Reshaping a nanobody against a staphylococcal DUF1798 protein

A phenylalanine on a loop marked one edge of the binding site on the target, a DUF1798 family protein from Staphylococcus. Beside it lay a helical surface of valines bordered by acidic residues. Every structure and outcome described here was computed rather than measured, so a change in binding means a change in how favorably a prediction judged the interface.

The target sequence: MYNDMIAVNQAIQQRFQLAKQGHTFNFETEIKPFVAKVDALVSSFKQQFHIVTSYPYFNSHKFNRFIQLIEEVSVECHYKNTSIKVFNDKIKVITHDLNYLKQMSEQKNV

The starting binder, a 122-residue nanobody: EVQLLESGGGLVQPGGSLRLSCAASGFTLNDYSMSWVRQAPGKGPEWVSGINRGVDITYYADSVKGRFTISRDNSKNTLYLQMNSLRAEDTAVYYCAKHPGFYPWTLDFDYRGQGTLVTVSS

The predicted pose of the binder on its target:
Amino acid sequence: MYNDMIAVNQAIQQRFQLAKQGHTFNFETEIKPFVAKVDALVSSFKQQFHIVTSYPYFNSHKFNRFIQLIEEVSVECHYKNTSIKVFNDKIKVITHDLNYLKQMSEQKNV
Amino acid sequence: EVQLLESGGGLVQPGGSLRLSCAASGFTLNDYSMSWVRQAPGKGPEWVSGINRGVDITYYADSVKGRFTISRDNSKNTLYLQMNSLRAEDTAVYYCAKHPGFYPWTLDFDYRGQGTLVTVSS
């Protein structure tokens, strides 16, 4: 799950680079199908609510914020007019949280 | 209390124009993704246009693209739909809708108004 979310986070950043270079994404054939793939991963993550919110420093507010940020960047990455600073700030938070979540999910009882 | 009040509908000839308004109260319009949805007589609801919360990214169904423009005025807490080059198939009750999520191109809204009737007929 988290490896797939990390790969999606990288794809989001690649799409933003293309948008800033002037590429125009088609809404019906490129944006909506991509967002649907991201949303499927987010839906799987939502089923982990009780496990994830039991982790240190990952309460329900942080859980909901993480989801909100992913939803926002999954759309905003397709548009040239998206603020570079705001987008990159969101990506930094998502990337940090994904690394933490992957680490916590790989911990054994030892 | 969340309220959405649509206005601006009426009878118009093909090729004509109308501007719909949606006055919002009980919430800040810009904090939520918003859409226009229409329902023609005897048909199910059809998503028409959407706008994201906090940003001015807009979306249109293919059937209205190039003819309709969604906008909002945050100082008046009001959503608009400018409709140009109207056709008979645009005849419907138009609803303003508030979305709980970020994606405004779904029918998964949590509130809508009572609607405003648009009739396009010669």

Residues are numbered sequentially along each chain, not by an antibody scheme. At the start, the binder's CDR3 loop placed three aromatic side chains around target Val75. Of these, Phe102 also lay against target Glu71 and Glu72, and Trp105 against Phe27, Lys32 and Val35. The third, Tyr103, touched target Val35, Asp39 and Glu71 and hydrogen-bonded to Ser74.

In CDR2, Arg53 formed a salt bridge with target Glu72, Ile57 met target Tyr79, and Tyr59 spanned target Phe27, Val75 and Tyr79. In the framework, Trp47 rested on target Phe27, and Asp62 sat near the similarly charged target Glu28. This design was the first running best, and each mutant was built on the running best of the moment. All mutations were in the binder.

The first mutant combined Arg53→Thr, Tyr103→Ser and Trp105→Tyr, and its predicted binding was much weaker. It could not be placed reliably on the target. Threonine cannot form the salt bridge to target Glu72, and both CDR3 side chains shrank, so lost charge pairing and lost cover over the valines were plausible causes. The starting design was kept.

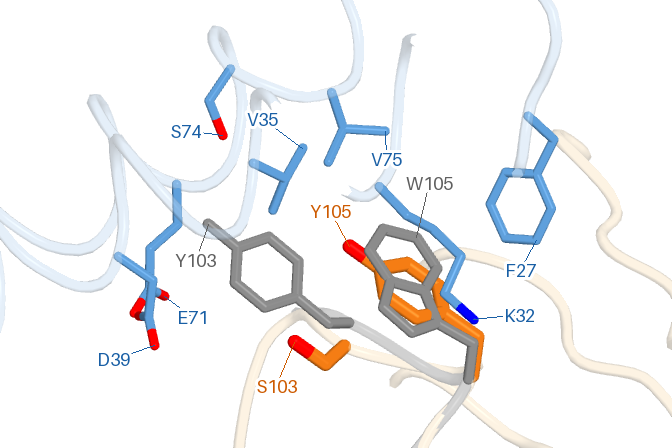
Tyr103→Ser and Trp105→Tyr laid onto the earlier pose near target Phe27, Val35 and Val75, with old side chains gray, new ones orange and target residues blue. The close-ups each come from a single predicted structure, whose polar contacts are dashed; the discussion ignores those that don't recur across predictions.

Asn52→Ile, Tyr59→Met and Phe102→Met together were predicted to improve binding. In CDR2, Asn52 had only grazed target Val75, whereas isoleucine settled against it, a natural pairing of nonpolar side chains. Met59 kept only target Phe27, Met102 kept only target Glu72, and Tyr103 lost its hydrogen bond to target Ser74. The new isoleucine contact may have outweighed these losses, although no mutant isolated it. This became the running best.

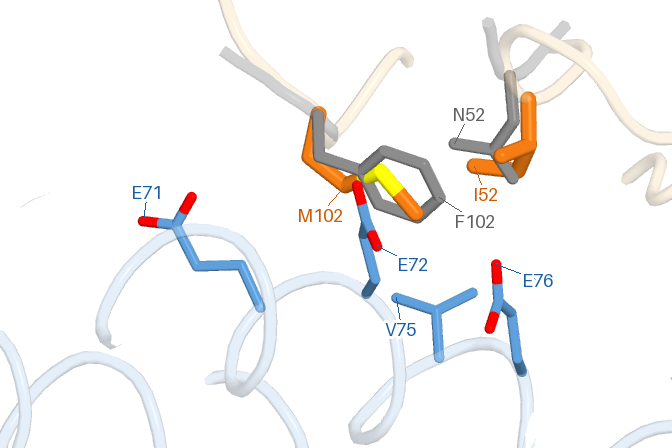
Phe102→Met and Asn52→Ile beside target Glu71, Glu72, Val75 and Glu76.

With Arg53→His, Ile57→Phe and Met59→Leu, all in CDR2, predicted binding fell sharply. The old residues had supplied the salt bridge and contacts with target Glu76, Tyr79 and Phe27. No dependable arrangement emerged for the new ones, though histidine, shorter and mostly neutral, is a poor stand-in for arginine. The mutant was discarded.

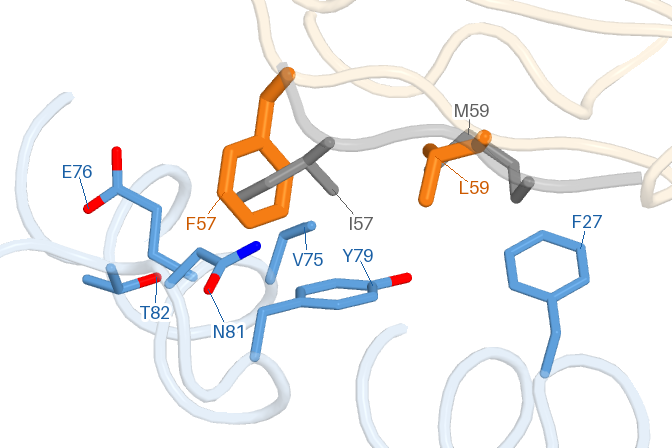
Ile57→Phe and Met59→Leu near target Phe27, Val75, Glu76 and Tyr79.

Thr58→Ser, Met102→Glu and Tyr103→Leu were predicted to impair binding severely. Binder position 58 skimmed target Tyr79 either way. Glu102 touched target Glu71 and Glu72 but brought its negative charge close to Glu72 and Glu76, while Leu103 retained only target Val35. Repulsion and thinner packing probably outweighed a new backbone hydrogen bond between binder Asp56 and target Asn81.

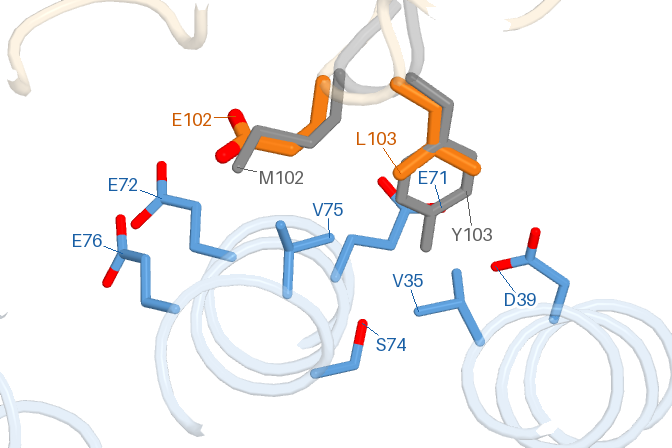
Met102→Glu and Tyr103→Leu among target Val35, Glu71, Glu72 and Glu76.

A mutant carrying Arg53→Tyr, Met102→Asp and Tyr103→Ile had far weaker predicted binding. Its placement was too uncertain for contacts to be read. It had removed a positive charge and added a negative one where the binder faced target Glu72, and had given up the ring lying over target Val35 and Val75. Any of these could have mattered.

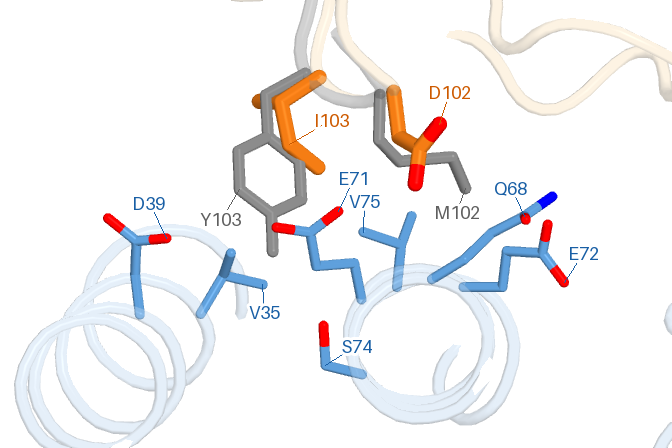
Tyr103→Ile and Met102→Asp laid onto the earlier pose near target Val35, Asp39, Glu72 and Val75.

Next came Ile52→Leu, Arg53→Trp and Asp56→Ser, which greatly weakened predicted binding. Leu52 still met target Val75, and neither residue at binder position 56 held a steady contact. Trp53 lay against target Glu72 and hydrogen-bonded to it, replacing the salt bridge. These modest differences did not explain so large a drop.

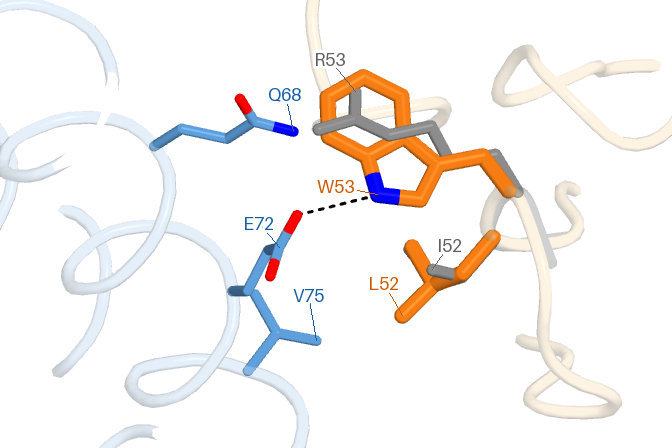
Arg53→Trp and Ile52→Leu with target Gln68, Glu72 and Val75.

Met102→Tyr, Tyr103→Phe and Trp105→Phe left predicted binding about the same. Tyr102 reached target Glu71 and Val75 as well as Glu72, Phe103 preserved the tyrosine's packing, and the smaller Phe105 lost target Val75. Elsewhere, binder Met59 picked up that valine, binder Asp62 gained a backbone hydrogen bond with target Glu28, and the Arg53 salt bridge disappeared. Gains and losses apparently balanced in this aromatic combination, and the running best was unchanged.

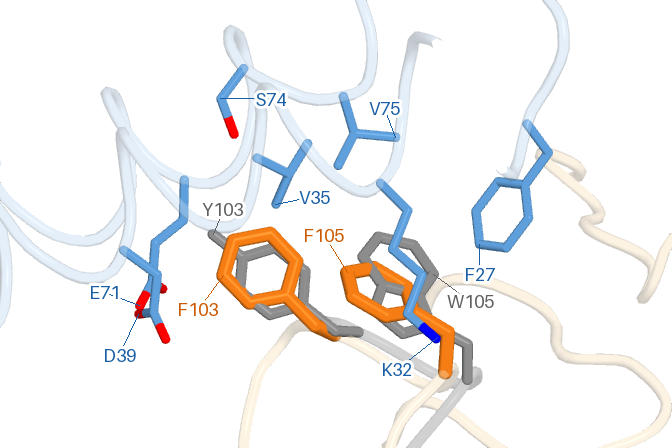
Tyr103→Phe and Trp105→Phe facing target Phe27, Lys32, Val35 and Val75.

Predicted binding was weaker with Arg53→Asn, Asp56→Asn and Tyr103→Phe. Neither asparagine engaged the target steadily, so the salt bridge to target Glu72 had no local replacement. Phe103 stayed on target Val35, Glu71 and Val75 but lost Asp39. A backbone hydrogen bond between binder Asp62 and target Glu28 seemed insufficient compensation.

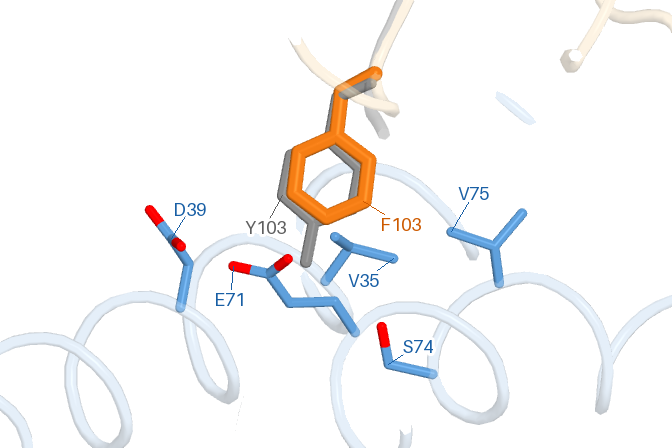
Tyr103→Phe beside target Val35, Asp39, Glu71, Ser74 and Val75.

Ile52→Gly, Gly101→Arg and Trp105→Phe were predicted to impair binding heavily, and the modelled complex was unreliable. Glycine at binder position 52 left no side chain to meet target Val75. Binder Gly101 had made no lasting contact, but replacing a glycine can restrict the shapes a loop adopts. The smaller ring at 105 had been tolerated in another combination, which cast more suspicion on the other two mutations.

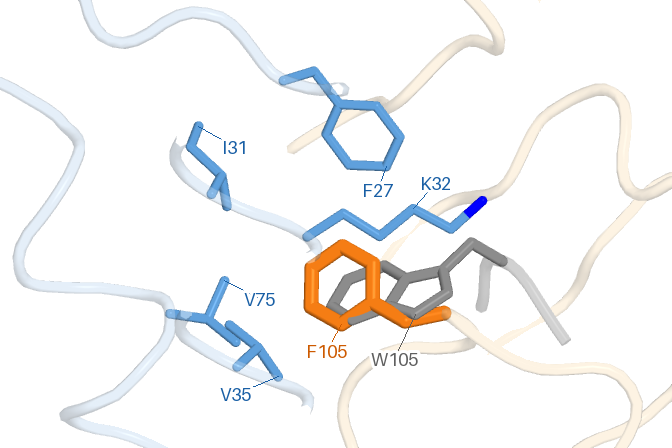
Trp105→Phe near target Phe27, Ile31, Lys32, Val35 and Val75.

The combination of Met102→Tyr, Tyr103→Phe and Trp105→Pro weakened predicted binding. Pro105 held only target Phe27, and Phe103 traded target Asp39 and Glu71 for Phe27 and Lys32, former neighbors of the tryptophan. Tyr102 hydrogen-bonded to target Glu76. This mutant differed from the earlier neutral one only in having proline rather than phenylalanine at 105, so the aromatic residue was the better fit there, perhaps because it reached target Lys32 and Val35.

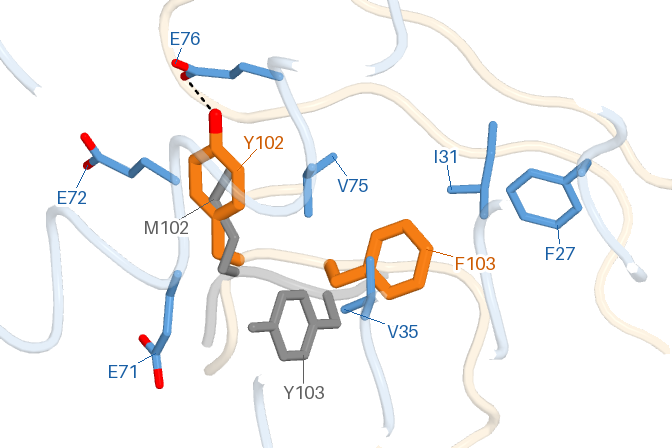
Tyr103→Phe and Met102→Tyr among target Phe27, Val35, Glu72, Val75 and Glu76.

Arg53→Tyr, Asp56→Ser and Met102→Gln were predicted to impair binding. All three new residues made hydrogen bonds: Tyr53 to target Gln68 and Glu72, Ser56 a backbone bond with target Asn81, and Gln102 to target Glu71 and the backbone of Glu72. Polar groups must shed water to form such bonds, which may be why they did not repay the lost salt bridge and methionine packing.

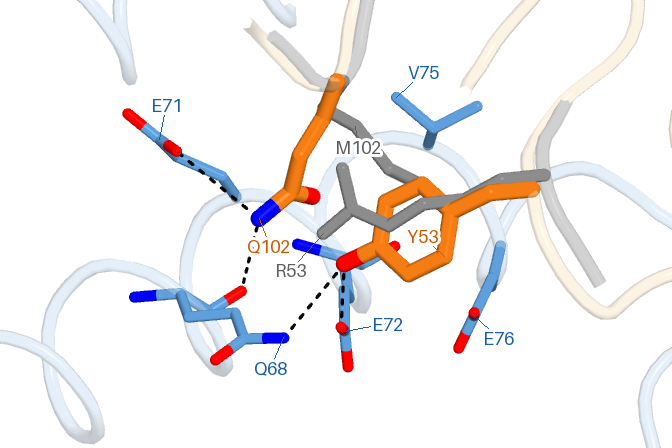
Met102→Gln and Arg53→Tyr beside target Gln68, Glu71 and Glu72.

For Met59→Trp, Met102→Asn and Trp105→Ile, the prediction was much weaker binding. The old side chains had covered target Phe27, Lys32, Val35, Glu72 and Val75, but the new ones could not be located with confidence. Losing the ring at binder position 105 was one plausible contributor.

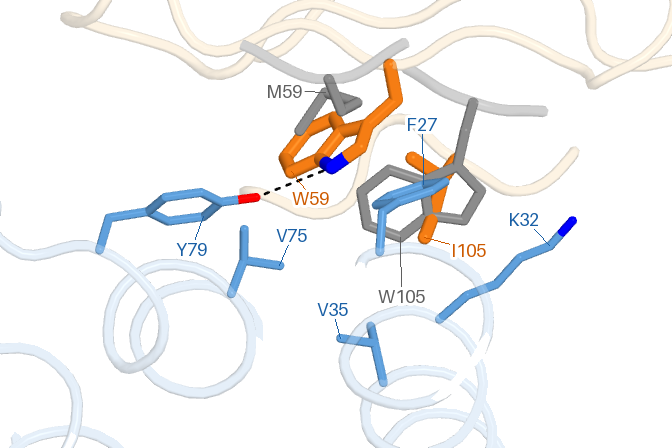
Trp105→Ile and Met59→Trp near target Phe27, Lys32, Val35 and Tyr79.

Predicted binding was stronger with Met59→Tyr, Pro100→Lys and Met102→Tyr. The restored Tyr59 extended from target Phe27 to Ile31 and Tyr79, hydrogen-bonding to the latter. Tyr102 spread across target Glu71, Glu72 and Val75, where a broad ring can cover both the valine and the carbon stems of the glutamates. Lys100 made no steady contact, although its charge may have suited the acidic surface.

Binder Ile57 also gained target Val75, and Tyr103 recovered its hydrogen bond to target Ser74, while Arg53 lost its salt bridge. Wider packing was a likely source of the gain, but no single mutation could be credited. All three were carried forward in the new running best.

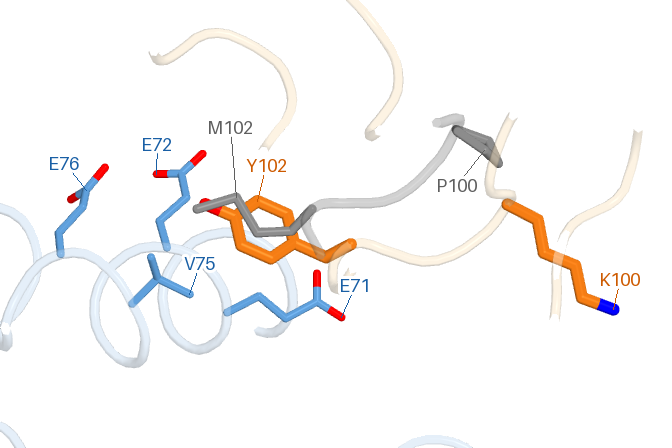
Met102→Tyr and Pro100→Lys with target Glu71, Glu72, Val75 and Glu76.

Tyr59→Gln, Tyr102→Arg and Tyr103→Trp made predicted binding far weaker. They replaced three well-packed tyrosines, including those hydrogen-bonded to target Tyr79 and Ser74, and no trustworthy complex resulted. Arginine might seem a natural partner for the target's glutamates, but it did not rescue this combination.

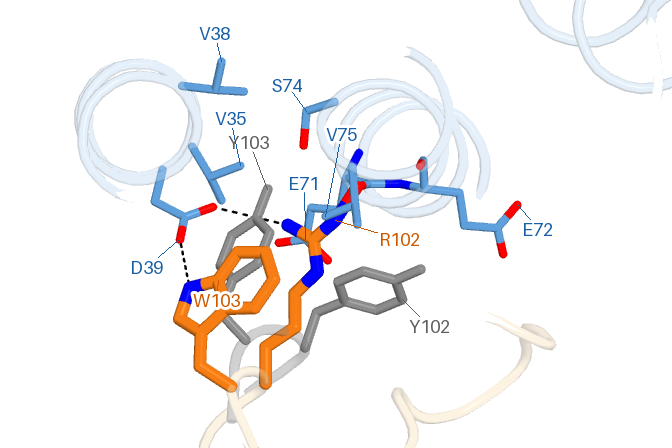
Tyr103→Trp and Tyr102→Arg facing target Val35, Asp39, Glu71 and Glu72.

A large loss of binding was predicted for Ile52→Leu, Val55→Ser and Tyr103→Phe. Beforehand, Ile52 had rested on target Val75, Val55 had brushed target Glu76, and Tyr103 had hydrogen-bonded to target Ser74. Phenylalanine lacks the hydroxyl for that bond, and leucine branches differently from isoleucine, but without a reliable placement the cause stayed unclear.

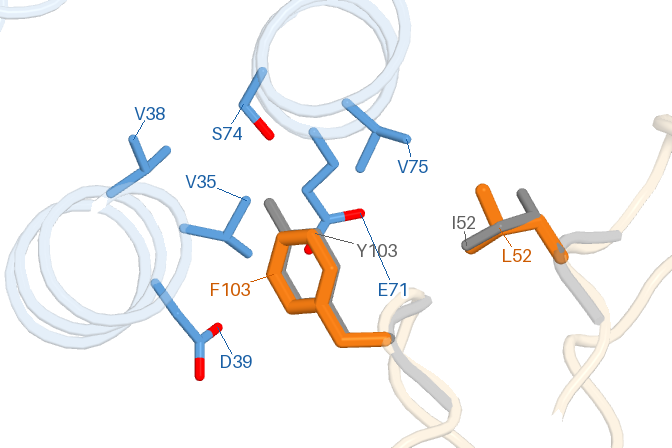
Tyr103→Phe and Ile52→Leu near target Val35, Asp39, Ser74 and Val75.

The mutant with Arg53→Ser, Tyr59→Trp and Tyr102→Lys was predicted to bind much more weakly. Its contacts could not be established. Arg53 had by now been only skimming target Gln68 and Glu71, whereas both tyrosines had been closely engaged, so disturbing their fit was a reasonable guess at the cause.

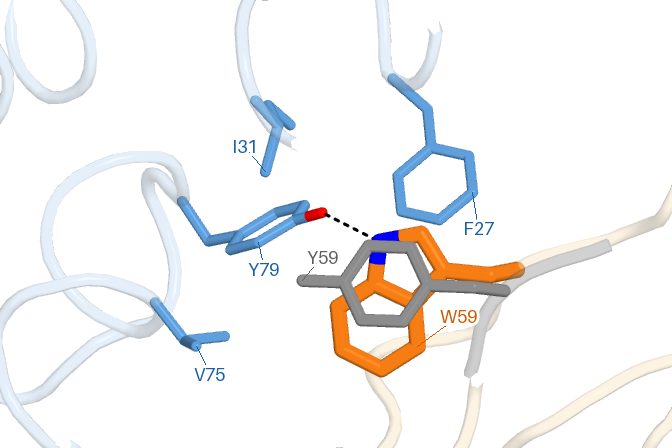
Tyr59→Trp beside target Phe27, Ile31, Val75 and Tyr79.

Val55→Asn, Tyr59→Trp and Tyr103→Arg lowered predicted binding. Binder position 55 remained at the fringe, and Trp59 kept the hydrogen bond to target Tyr79 while exchanging Ile31 for Val75. Arg103 formed a salt bridge with target Asp39 and hydrogen bonds to Ser74 and the Glu71 backbone, but left Val75. Binder Arg53 regained its salt bridge, and Tyr102 bonded to target Glu76. However, binder Trp47 came away from target Phe27, and Ile52 and Ile57 from target Val75. The polar gains appeared to be worth less than the nonpolar packing lost.

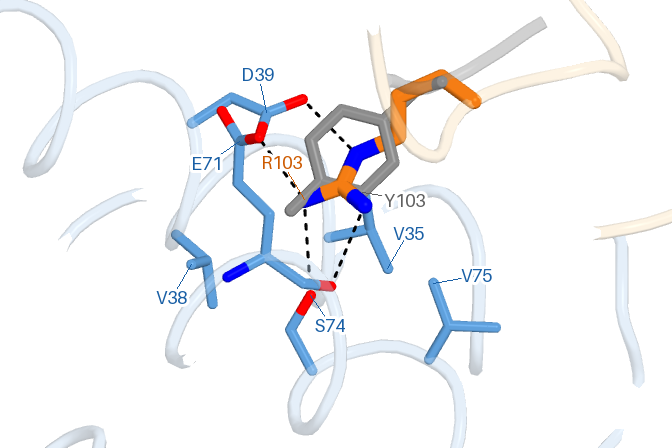
Tyr103→Arg among target Val35, Asp39, Glu71, Ser74 and Val75.

Ile52→Leu, Val55→Gln and Trp105→Phe were predicted to impair binding greatly. Phe105 kept the tryptophan's contacts with target Phe27, Lys32 and Val35, and Gln55 only brushed target Glu76. Leu52, though, lost target Val75, binder Ile57 lost target Val75 and Tyr79, and binder Tyr59 lost target Ile31. This suggested a general loosening of CDR2, which a new contact between binder Asp62 and target Glu28 did not offset.

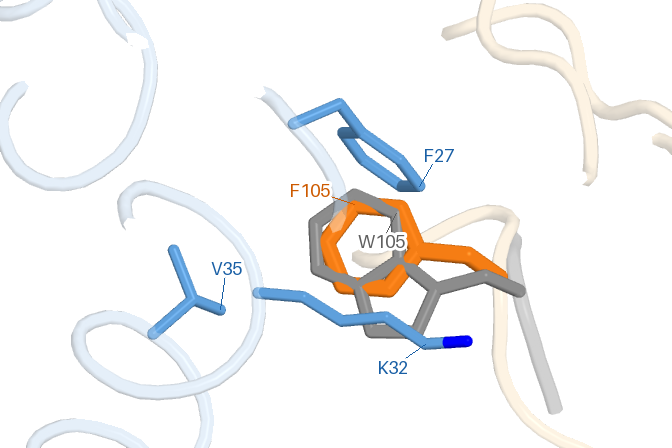
Trp105→Phe with target Phe27, Lys32 and Val35.

The best design overall was the mutant that introduced Met59→Tyr, Pro100→Lys and Met102→Tyr. Since position 59 had returned to tyrosine, it differed from the start by Asn52→Ile, Pro100→Lys and Phe102→Tyr. Its predicted binding was much stronger than the starting design's, and its interface was modelled with moderate confidence.

Its sequence: EVQLLESGGGLVQPGGSLRLSCAASGFTLNDYSMSWVRQAPGKGPEWVSGIIRGVDITYYADSVKGRFTISRDNSKNTLYLQMNSLRAEDTAVYYCAKHKGYYPWTLDFDYRGQGTLVTVSS

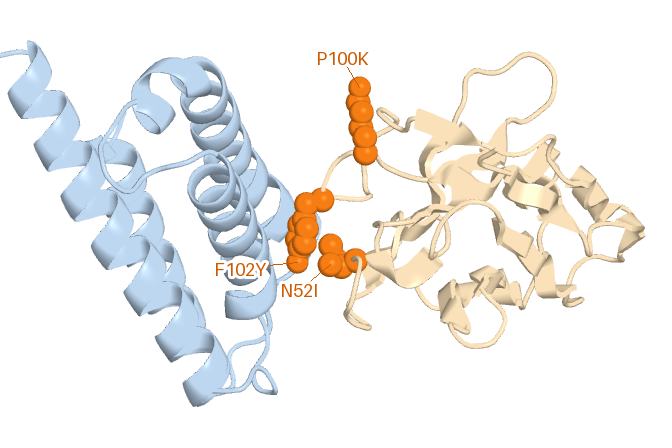
The whole final complex, with the target pale blue, the binder pale orange and the side chains that differ from the start as orange spheres.

Overall, the predictions favored covering the target's Phe27, Val35, Val75 and Tyr79 with aromatic and other nonpolar side chains. In the binder's CDR2, that meant isoleucines at 52 and 57 against target Val75, and tyrosine at 59 between target Phe27 and Tyr79, supported by framework Trp47. In CDR3, it meant tyrosine at 102 across the target's glutamates and Val75, tyrosine at 103 reaching from the valines to target Ser74, and tryptophan at 105 over target Phe27, Lys32 and Val35. Phenylalanine at 103 and 105 was tolerated in one combination, and the contribution of Lys100 remained unresolved.

The predictions disfavored mutants with leucine or glycine at binder position 52, a charged or amide side chain at 102, or a nonaromatic residue at 103 or 105. Every mutant that replaced Arg53 also fared worse, even though the best design did without its salt bridge. Because the mutations came in threes, these were patterns rather than verdicts on single residues. On this acid-bordered site, the predictions favored hydrogen bonds that accompanied close nonpolar packing over polar contacts gained at its expense.